# Shaping a minibinder for a Chitinophagaceae HTH domain-containing protein

Target, the HTH domain-containing protein (possibly one domain of it): MTTDIFDRIKRIDRLIQTKGTGTAGELAEKLCISRAQTYEYLNLMKDFGAPIKYCKYRQSYYYEEEGSFITSFINKRVLAERI

Starting minibinder, 94 residues: RRRRRRRRRRSRFSDERFRELIRRVKRAVKRRPNDRRIISYVFDYFTIIFDNDDRRVAIEMLEELIEVFEEAGASRRLLRMLRTIYRLLVRDQQ

Folding the sequences together gives this model.
């Protein structure tokens, strides 16, 4: 069984890419975790190098630049397993 | 072109990979405490977690990794990353 942490990071990554996170509270609801844990995931992803910003008009987190570090890391691991 | 991940080891052999990781971390942090390759050691830890399916073992390994990084003088950023992962792992245990 894989760790839930990695799966949650992949879900957050997708929501940020599509600008579908909502506020931190709404993201916490989508993930079924606390708001505090949600901030911990976001800060962890920022520490990995993800350029996460928040847009109050869209009420969503988004990536400032394409090709985030987390997406590249996850994609490499998945592709390597398929070969 | 064939790659890695064709063979996996059970949790006991993950200890040996973890021990080698710890030795490399101590050497790297002592020489260059802000070396960006320290982030790659966190990625190696995630790889060990994927190869193991035992959250208790992952938590014990992370506790040891945090101690080693602290004693070696790892950056505040790296320690924060490791401690965040630790908190998340412990909470999922419940």
């Amino acid at each position: 069984m894989t760790t839930d942490i990695f799966d949650r990071i992949k879900r957050i990554d997708r929501l940020i890419q599509t600008k579908g996170t909502g506020t931190a509270g709404e993201l916490a609801e989508k993930l079924c975790i606390s708001r505090a844990q949600t901030y911990e995931y976001l800060n962890l992803m920022k520490d990995f190098g993800a350029p996460i910003k928040y847009c109050k008009y869209r009420q969503s987190y988004y990536y400032e630049e394409e090709g985030s570090f987390i997406t590249s890391f996850i994609n490499k691991r998945v592709l390597a397993e398929r070969i | 072109r064939r790659r890695r991940r064709r063979r996996r080891r059970r949790s006991r052999f993950s200890d040996e990979r973890f021990r080698e990781l710890i030795r490399r971390v101590k050497r790297a942090v002592k020489r260059r405490p802000n070396d960006r390759r320290i982030i790659s050691y966190v990625f190696d830890y995630f790889t060990i977690i994927f190869d193991n399916d035992d959250r208790r073992v992952a938590i014990e390994m992370l506790e040891e990794l945090i101690e080693v990084f602290e004693e070696a003088g790892a950056s505040r950023r790296l320690l924060r990353m490791l401690r965040t992962i630790y908190r998340l792992l412990v909470r999922d245990q419940q």

The site combines hydrophobic target residues I5, F6, L44 and F48 with charged target residues D4, R8, E40 and D47. The starting binder meets it mainly through helices 2 and 4. All structures and outcomes here are computed, so experiments might tell a different story.

Each variant is made from the baseline, the best design so far. Residues belong to the binder unless marked as the target's.

## T to W at position 47, M to F at 81, R to K at 87

T47 grazes target R77, M81 rests against target L44, D47 and F48, and R87 pairs with target E40. Do these mutations loosen the binder's hold?

Yes, the predicted hold is far weaker, and no reliable pose emerges. The added rings may be too bulky.

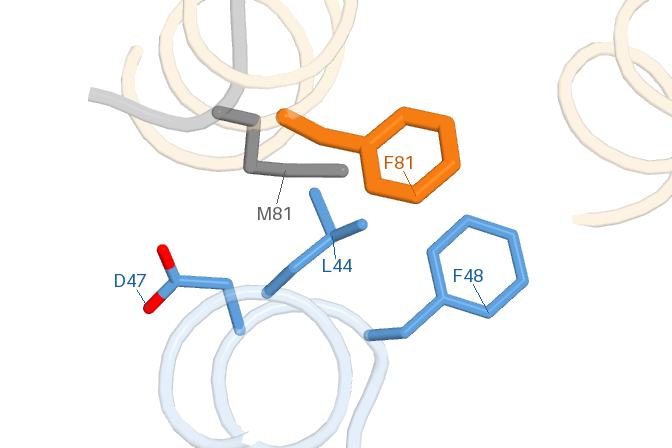
M to F at position 81, with the old side chain gray, the new orange, and target L44, D47 and F48 blue. Only one of the repeated predictions is pictured each time, with dashes for its possible hydrogen bonds; the discussion ignores those that don't recur across predictions.

## V to P at position 42, L to P at 88

V42 touches target F48, and L88 touches target I5, Q37 and Y41. How does this variant bind compared with the baseline?

It is predicted to bind far more weakly, with no trustworthy placement. Proline lacks a backbone hydrogen-bond donor and probably disrupts both contacting helices.

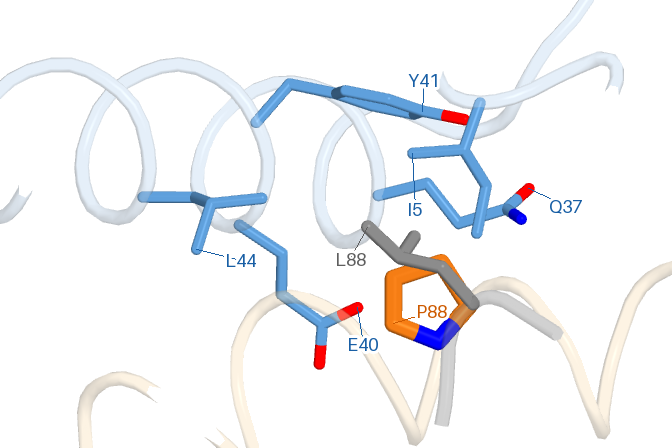
L to P at position 88, overlaid on the earlier pose near target I5, Q37 and Y41.

## R to Q at position 1, R to L at 80, I to L at 85

R1 has no lasting contact, R80 forms a salt bridge with target D47, and I85 meets target L44. What happens to affinity?

Predicted affinity falls sharply, leaving the pose uncertain. Leucine cannot keep the salt bridge, which plausibly contributes.

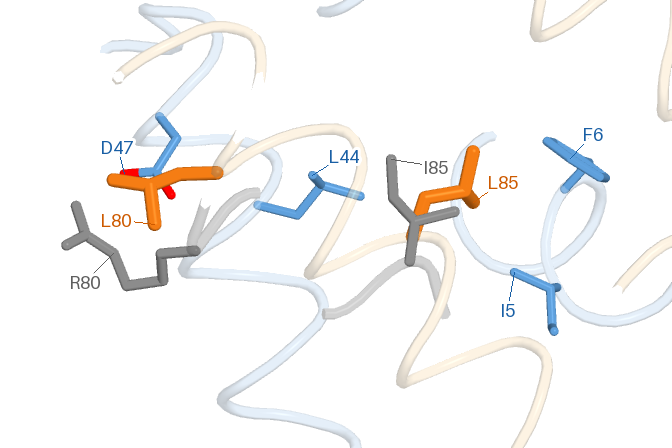
I to L at position 85 and R to L at 80, near target L44 and D47.

## F to Y at position 43, F to L at 46, D to E at 92

F43 contacts target F48 and F73, and F46 brushes target I5. D92 pairs with target R8 but lies near negative target D4. Is the hold reduced?

No, the modelled hold becomes firmer, and all three mutations enter the baseline. In a shifted pose, Y43 meets target F6, I9 and F48. E92 keeps the salt bridge, touches target D4 and hydrogen-bonds to target I5's backbone, so its longer reach may help.

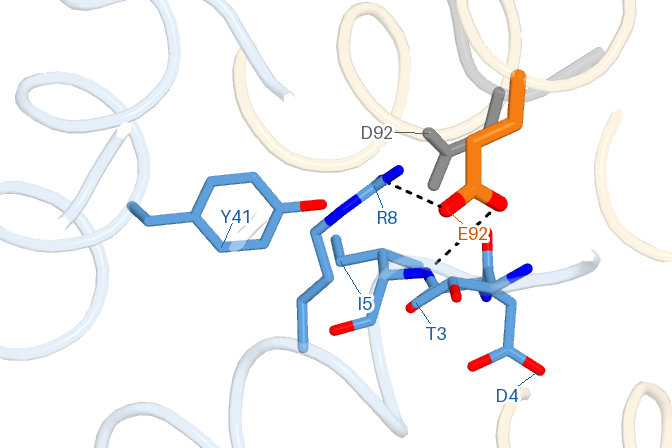
D to E at position 92, beside target D4, I5 and R8.

## Y to H at position 43, R to L at 55, E to Y at 92

Y43 and E92 make the contacts just described, while R55 skims target T2. How does binding compare?

Computed binding is much weaker, without a dependable pose. Losing the acid beside target R8 and shrinking the ring at 43 could both hurt.

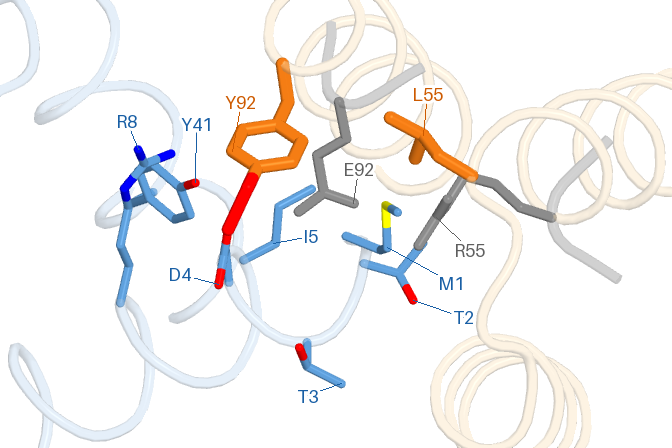
E to Y at position 92 and R to L at 55, near target T2, D4 and R8.

## Y to I at position 41, T to V at 47, L to M at 65

Y41 grazes target R82, T47 grazes target F6, and L65 has no steady partner. What becomes of affinity?

Predicted affinity falls. V47 settles against target F6, but the pose moves, parting Y43 from target I9 and F50 from target D4. Those losses may outweigh the gain.

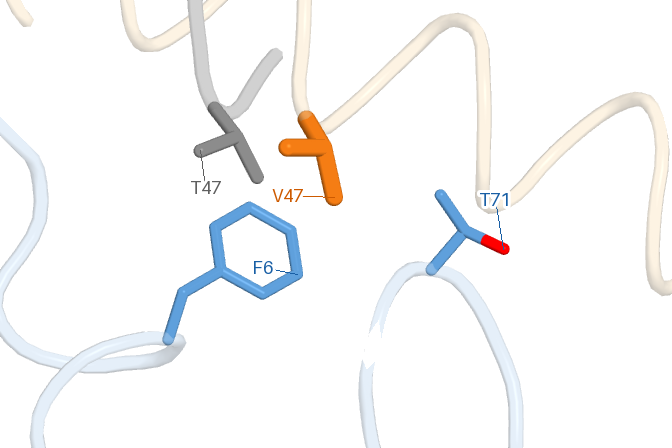
T to V at position 47, beside target F6 and T71.

## I to K at position 38, Y to I at 43, M to S at 81

I38 makes no consistent contact, while Y43 and M81 both lean on target F48 and nearby residues. Does the hold suffer?

Yes, the predicted hold is greatly reduced, with no convincing pose. Smaller side chains at 43 and 81 probably leave hydrophobic surface uncovered.

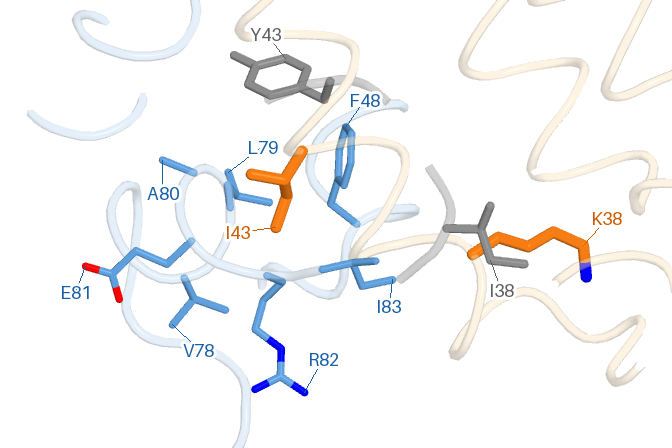
Y to I at position 43 and I to K at 38, overlaid on the earlier pose near target F48 and V78 through I83.

## L to F at position 46, R to L at 77, E to R at 92

L46 brushes target F6, R77 brushes target D47, and E92 pairs with target R8. How does this variant compare?

It is predicted to bind far more weakly. The binder shifts, and although F46 and L77 gain packing, R92 has no stable contact. Reversing the charge facing target R8 is a likely cause.

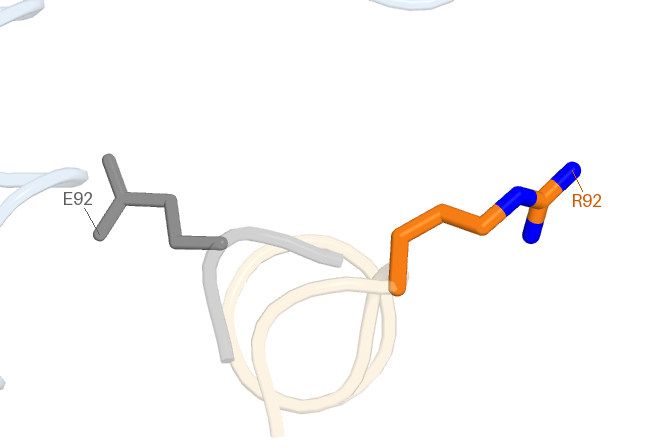
E to R at position 92, with the old binder overlaid on the new pose and no target residue close enough to draw.

## R to E at position 36, Y to I at 41, I to L at 85

R36 lies against target F48, Y41 skims target R82, and I85 meets target L44. Where does affinity go?

Computed affinity falls steeply. E36 pairs with target R77 in an altered pose, while F50 and E92 lose their packing against target D4. The mutations at 41 and 85 each appear in an earlier weakened variant, making them suspects.

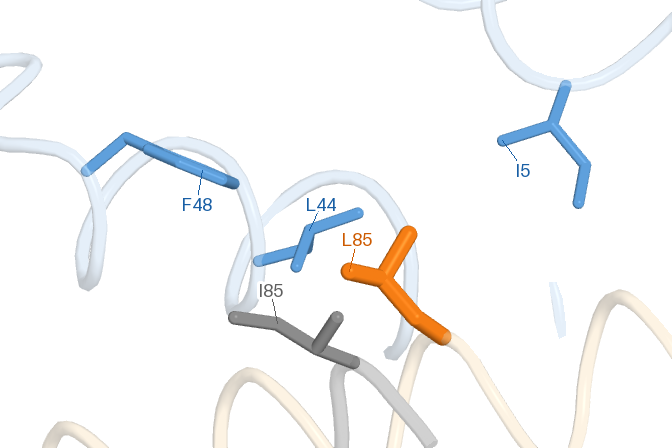
I to L at position 85, near target I5, L44 and F48.

## R to M at position 36, F to V at 50, M to W at 81

R36 and M81 share target F48, and F50 covers target D4 and F6. Do these mutations weaken the hold?

Yes, the modelled hold is far weaker and the pose unresolved. Tryptophan may crowd its site, while valine may be too short to replace F50.

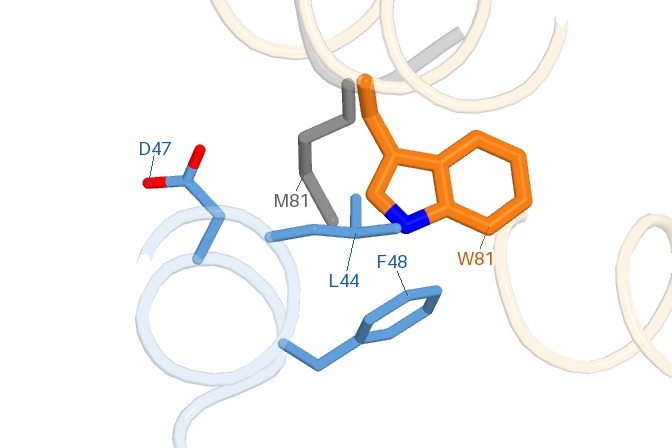
M to W at position 81, overlaid on the earlier pose beside target L44, D47 and F48.

## S to R at position 40, D to E at 53, L to I at 88

S40 touches target F48, D53 has no regular partner, and L88 contacts target I5, E40 and Y41. How does this variant bind?

It is predicted to bind more tightly and becomes the baseline. I88 keeps those contacts, and R40 reaches target F6. The pose shifts, and Y43 now hydrogen-bonds to target D4 and target I5's backbone, so the benefit may be partly indirect.

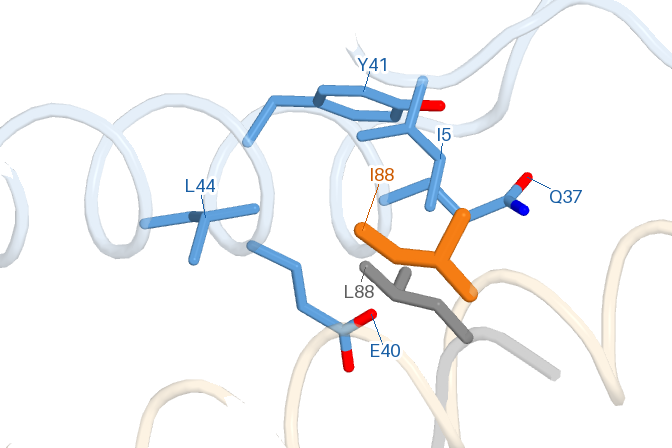
L to I at position 88, beside target I5, E40 and Y41.

## R to H at position 27, R to E at 77

R27 grazes target I83, and R77 rests on target D47. What happens to affinity?

Predicted affinity drops sharply. E77 puts a negative charge near target D47, suggesting repulsion. The binder moves, and Y43 loses its hydrogen bond to target D4.

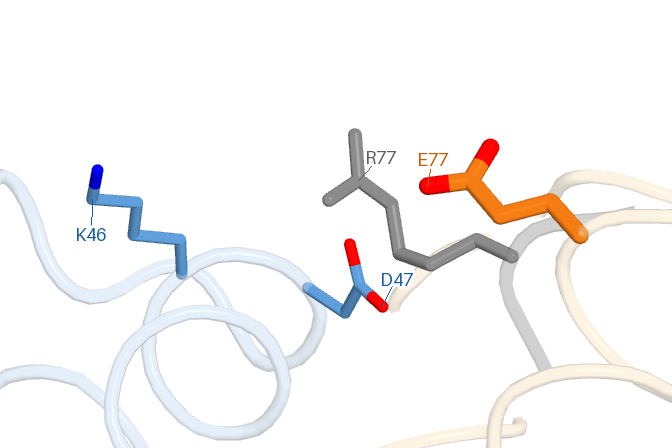
R to E at position 77, beside target K46 and D47.

## R to V at position 24, R to L at 36, R to V at 40

R24 skims target A80 and I83, R36 hydrogen-bonds to the backbone of target D47 and F48, and R40 meets target F6. Is the hold loosened?

Yes, the computed hold is much reduced. L36 now touches target R77, and V40 touches target F48. Removing three positive charges may lessen attraction to the target's acids, though the contacts leave the cause unclear.

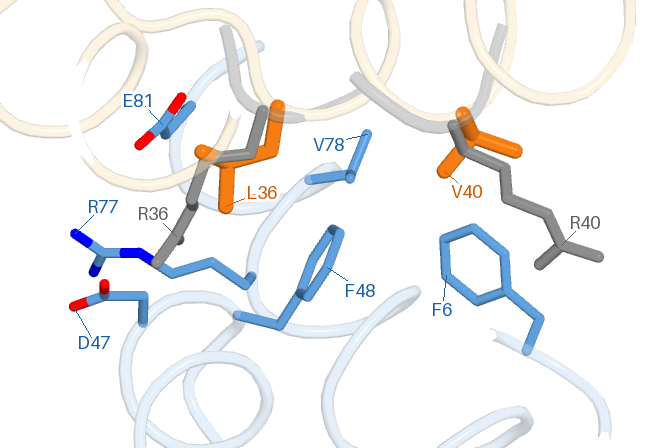
R to L at position 36 and R to V at 40, near target F6, F48 and R77, with the old binder overlaid on the new pose.

## R to G at position 40, M to I at 81, I to L at 88

R40 meets target F6, M81 meets target L44, D47 and F48, and I88 meets target I5, E40 and Y41. How does binding compare?

Predicted binding is about the same, so the baseline stays. Despite a shift, I81 and L88 retain those partners. New packing by Y41 and Y43 may offset contacts lost at 36 and 40.

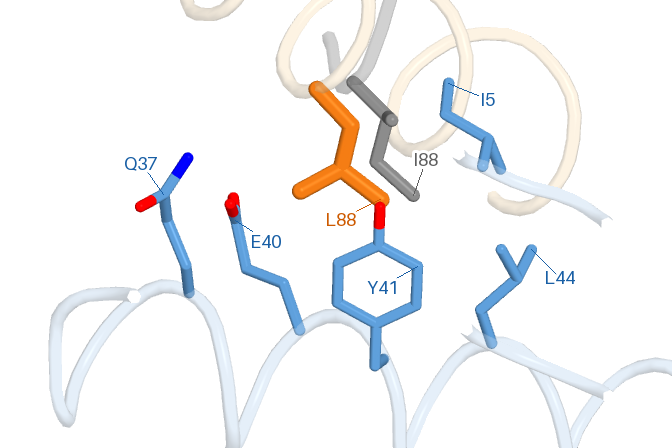
I to L at position 88, near target I5, Q37, E40 and Y41.

## R to F at position 31, Y to Q at 43, D to N at 51

R31 brushes target R82, Y43 nestles against target D4, I5 and F6, and D51 lacks a steady contact. How does affinity respond?

Modelled affinity falls steeply, with no reliable pose. Glutamine can form hydrogen bonds but probably cannot replace the ring's packing.

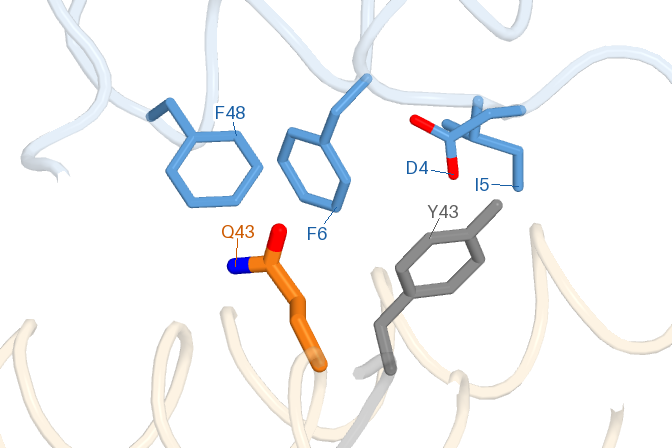
Y to Q at position 43, overlaid on the earlier pose beside target D4, I5 and F6.

## R to E at position 36, R to A at 91

R36 lies on target F48 and hydrogen-bonds to the backbone there, while R91 touches target Q37. Do these mutations reduce the hold?

No, the predicted hold becomes firmer, and both join the baseline. E36 still touches target F48, and A91 target Q37, but R36's hydrogen bonds are gone. The contacts do not explain the gain.

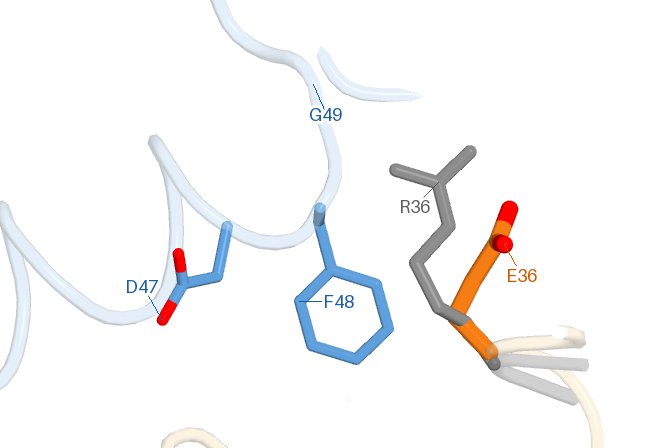
R to E at position 36, beside target D47, F48 and G49.

## R to G at position 32, D to E at 35, I to L at 49

Loop residues R32 and D35 have no lasting contacts, while I49 leans on target K76. How does this variant bind?

It is predicted to bind far more weakly. L49 loses that contact, and the shifted pose separates E36 from target F48 and R40 from target F6. A looser loop or the changed shape at 49 may be responsible.

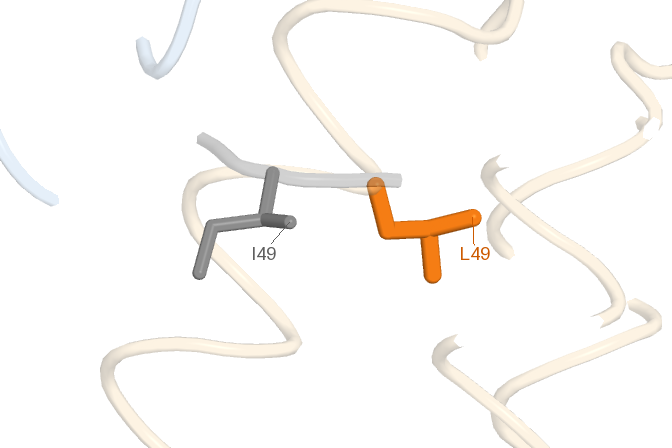
I to L at position 49, with the old binder overlaid on the new pose and no target residue close enough to draw.

## The overall best design

Final sequence: RRRRRRRRRRSRFSDERFRELIRRVKRAVKRRPNDERIIRYVYDYLTIIFDNEDRRVAIEMLEELIEVFEEAGASRRLLRMLRTIYRILVAEQQ

This design carries E36, R40, Y43, L46, E53, I88, A91 and E92 from three accepted variants, none of which isolates a single mutation. It is predicted to bind far better than the start, with a confidently modelled interface.

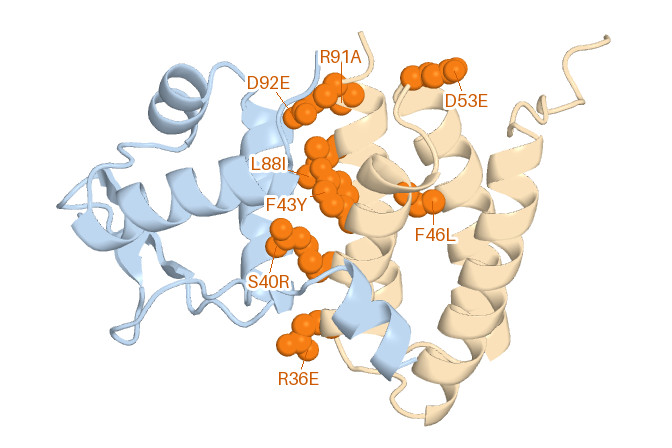
The final complex, with the target pale blue, the binder pale orange and mutated side chains as orange spheres.

## What this target wants

The predictions favor a hydrophobic center on helices 2 and 4. Tyrosine at 43 supplies both packing and hydrogen bonding around target D4, I5 and F6. Medium-sized nonpolar residues suit the rest: M or I at 81 against target L44 and F48, I at 85 against target L44, and I or L at 88 against target I5.

Around this center, they favor complementary charges: E92 for target R8, R77 and R80 for target D47, and R87 for target E40. Y41 and I49 extend the packing to target L79 and K76, respectively.

Though the evidence comes from combined mutations, the predictions argue against proline in the contacting helices, aromatics or serine at 81, leucine at 85, smaller residues at 43, an acid at 77, and losing the acid at 92.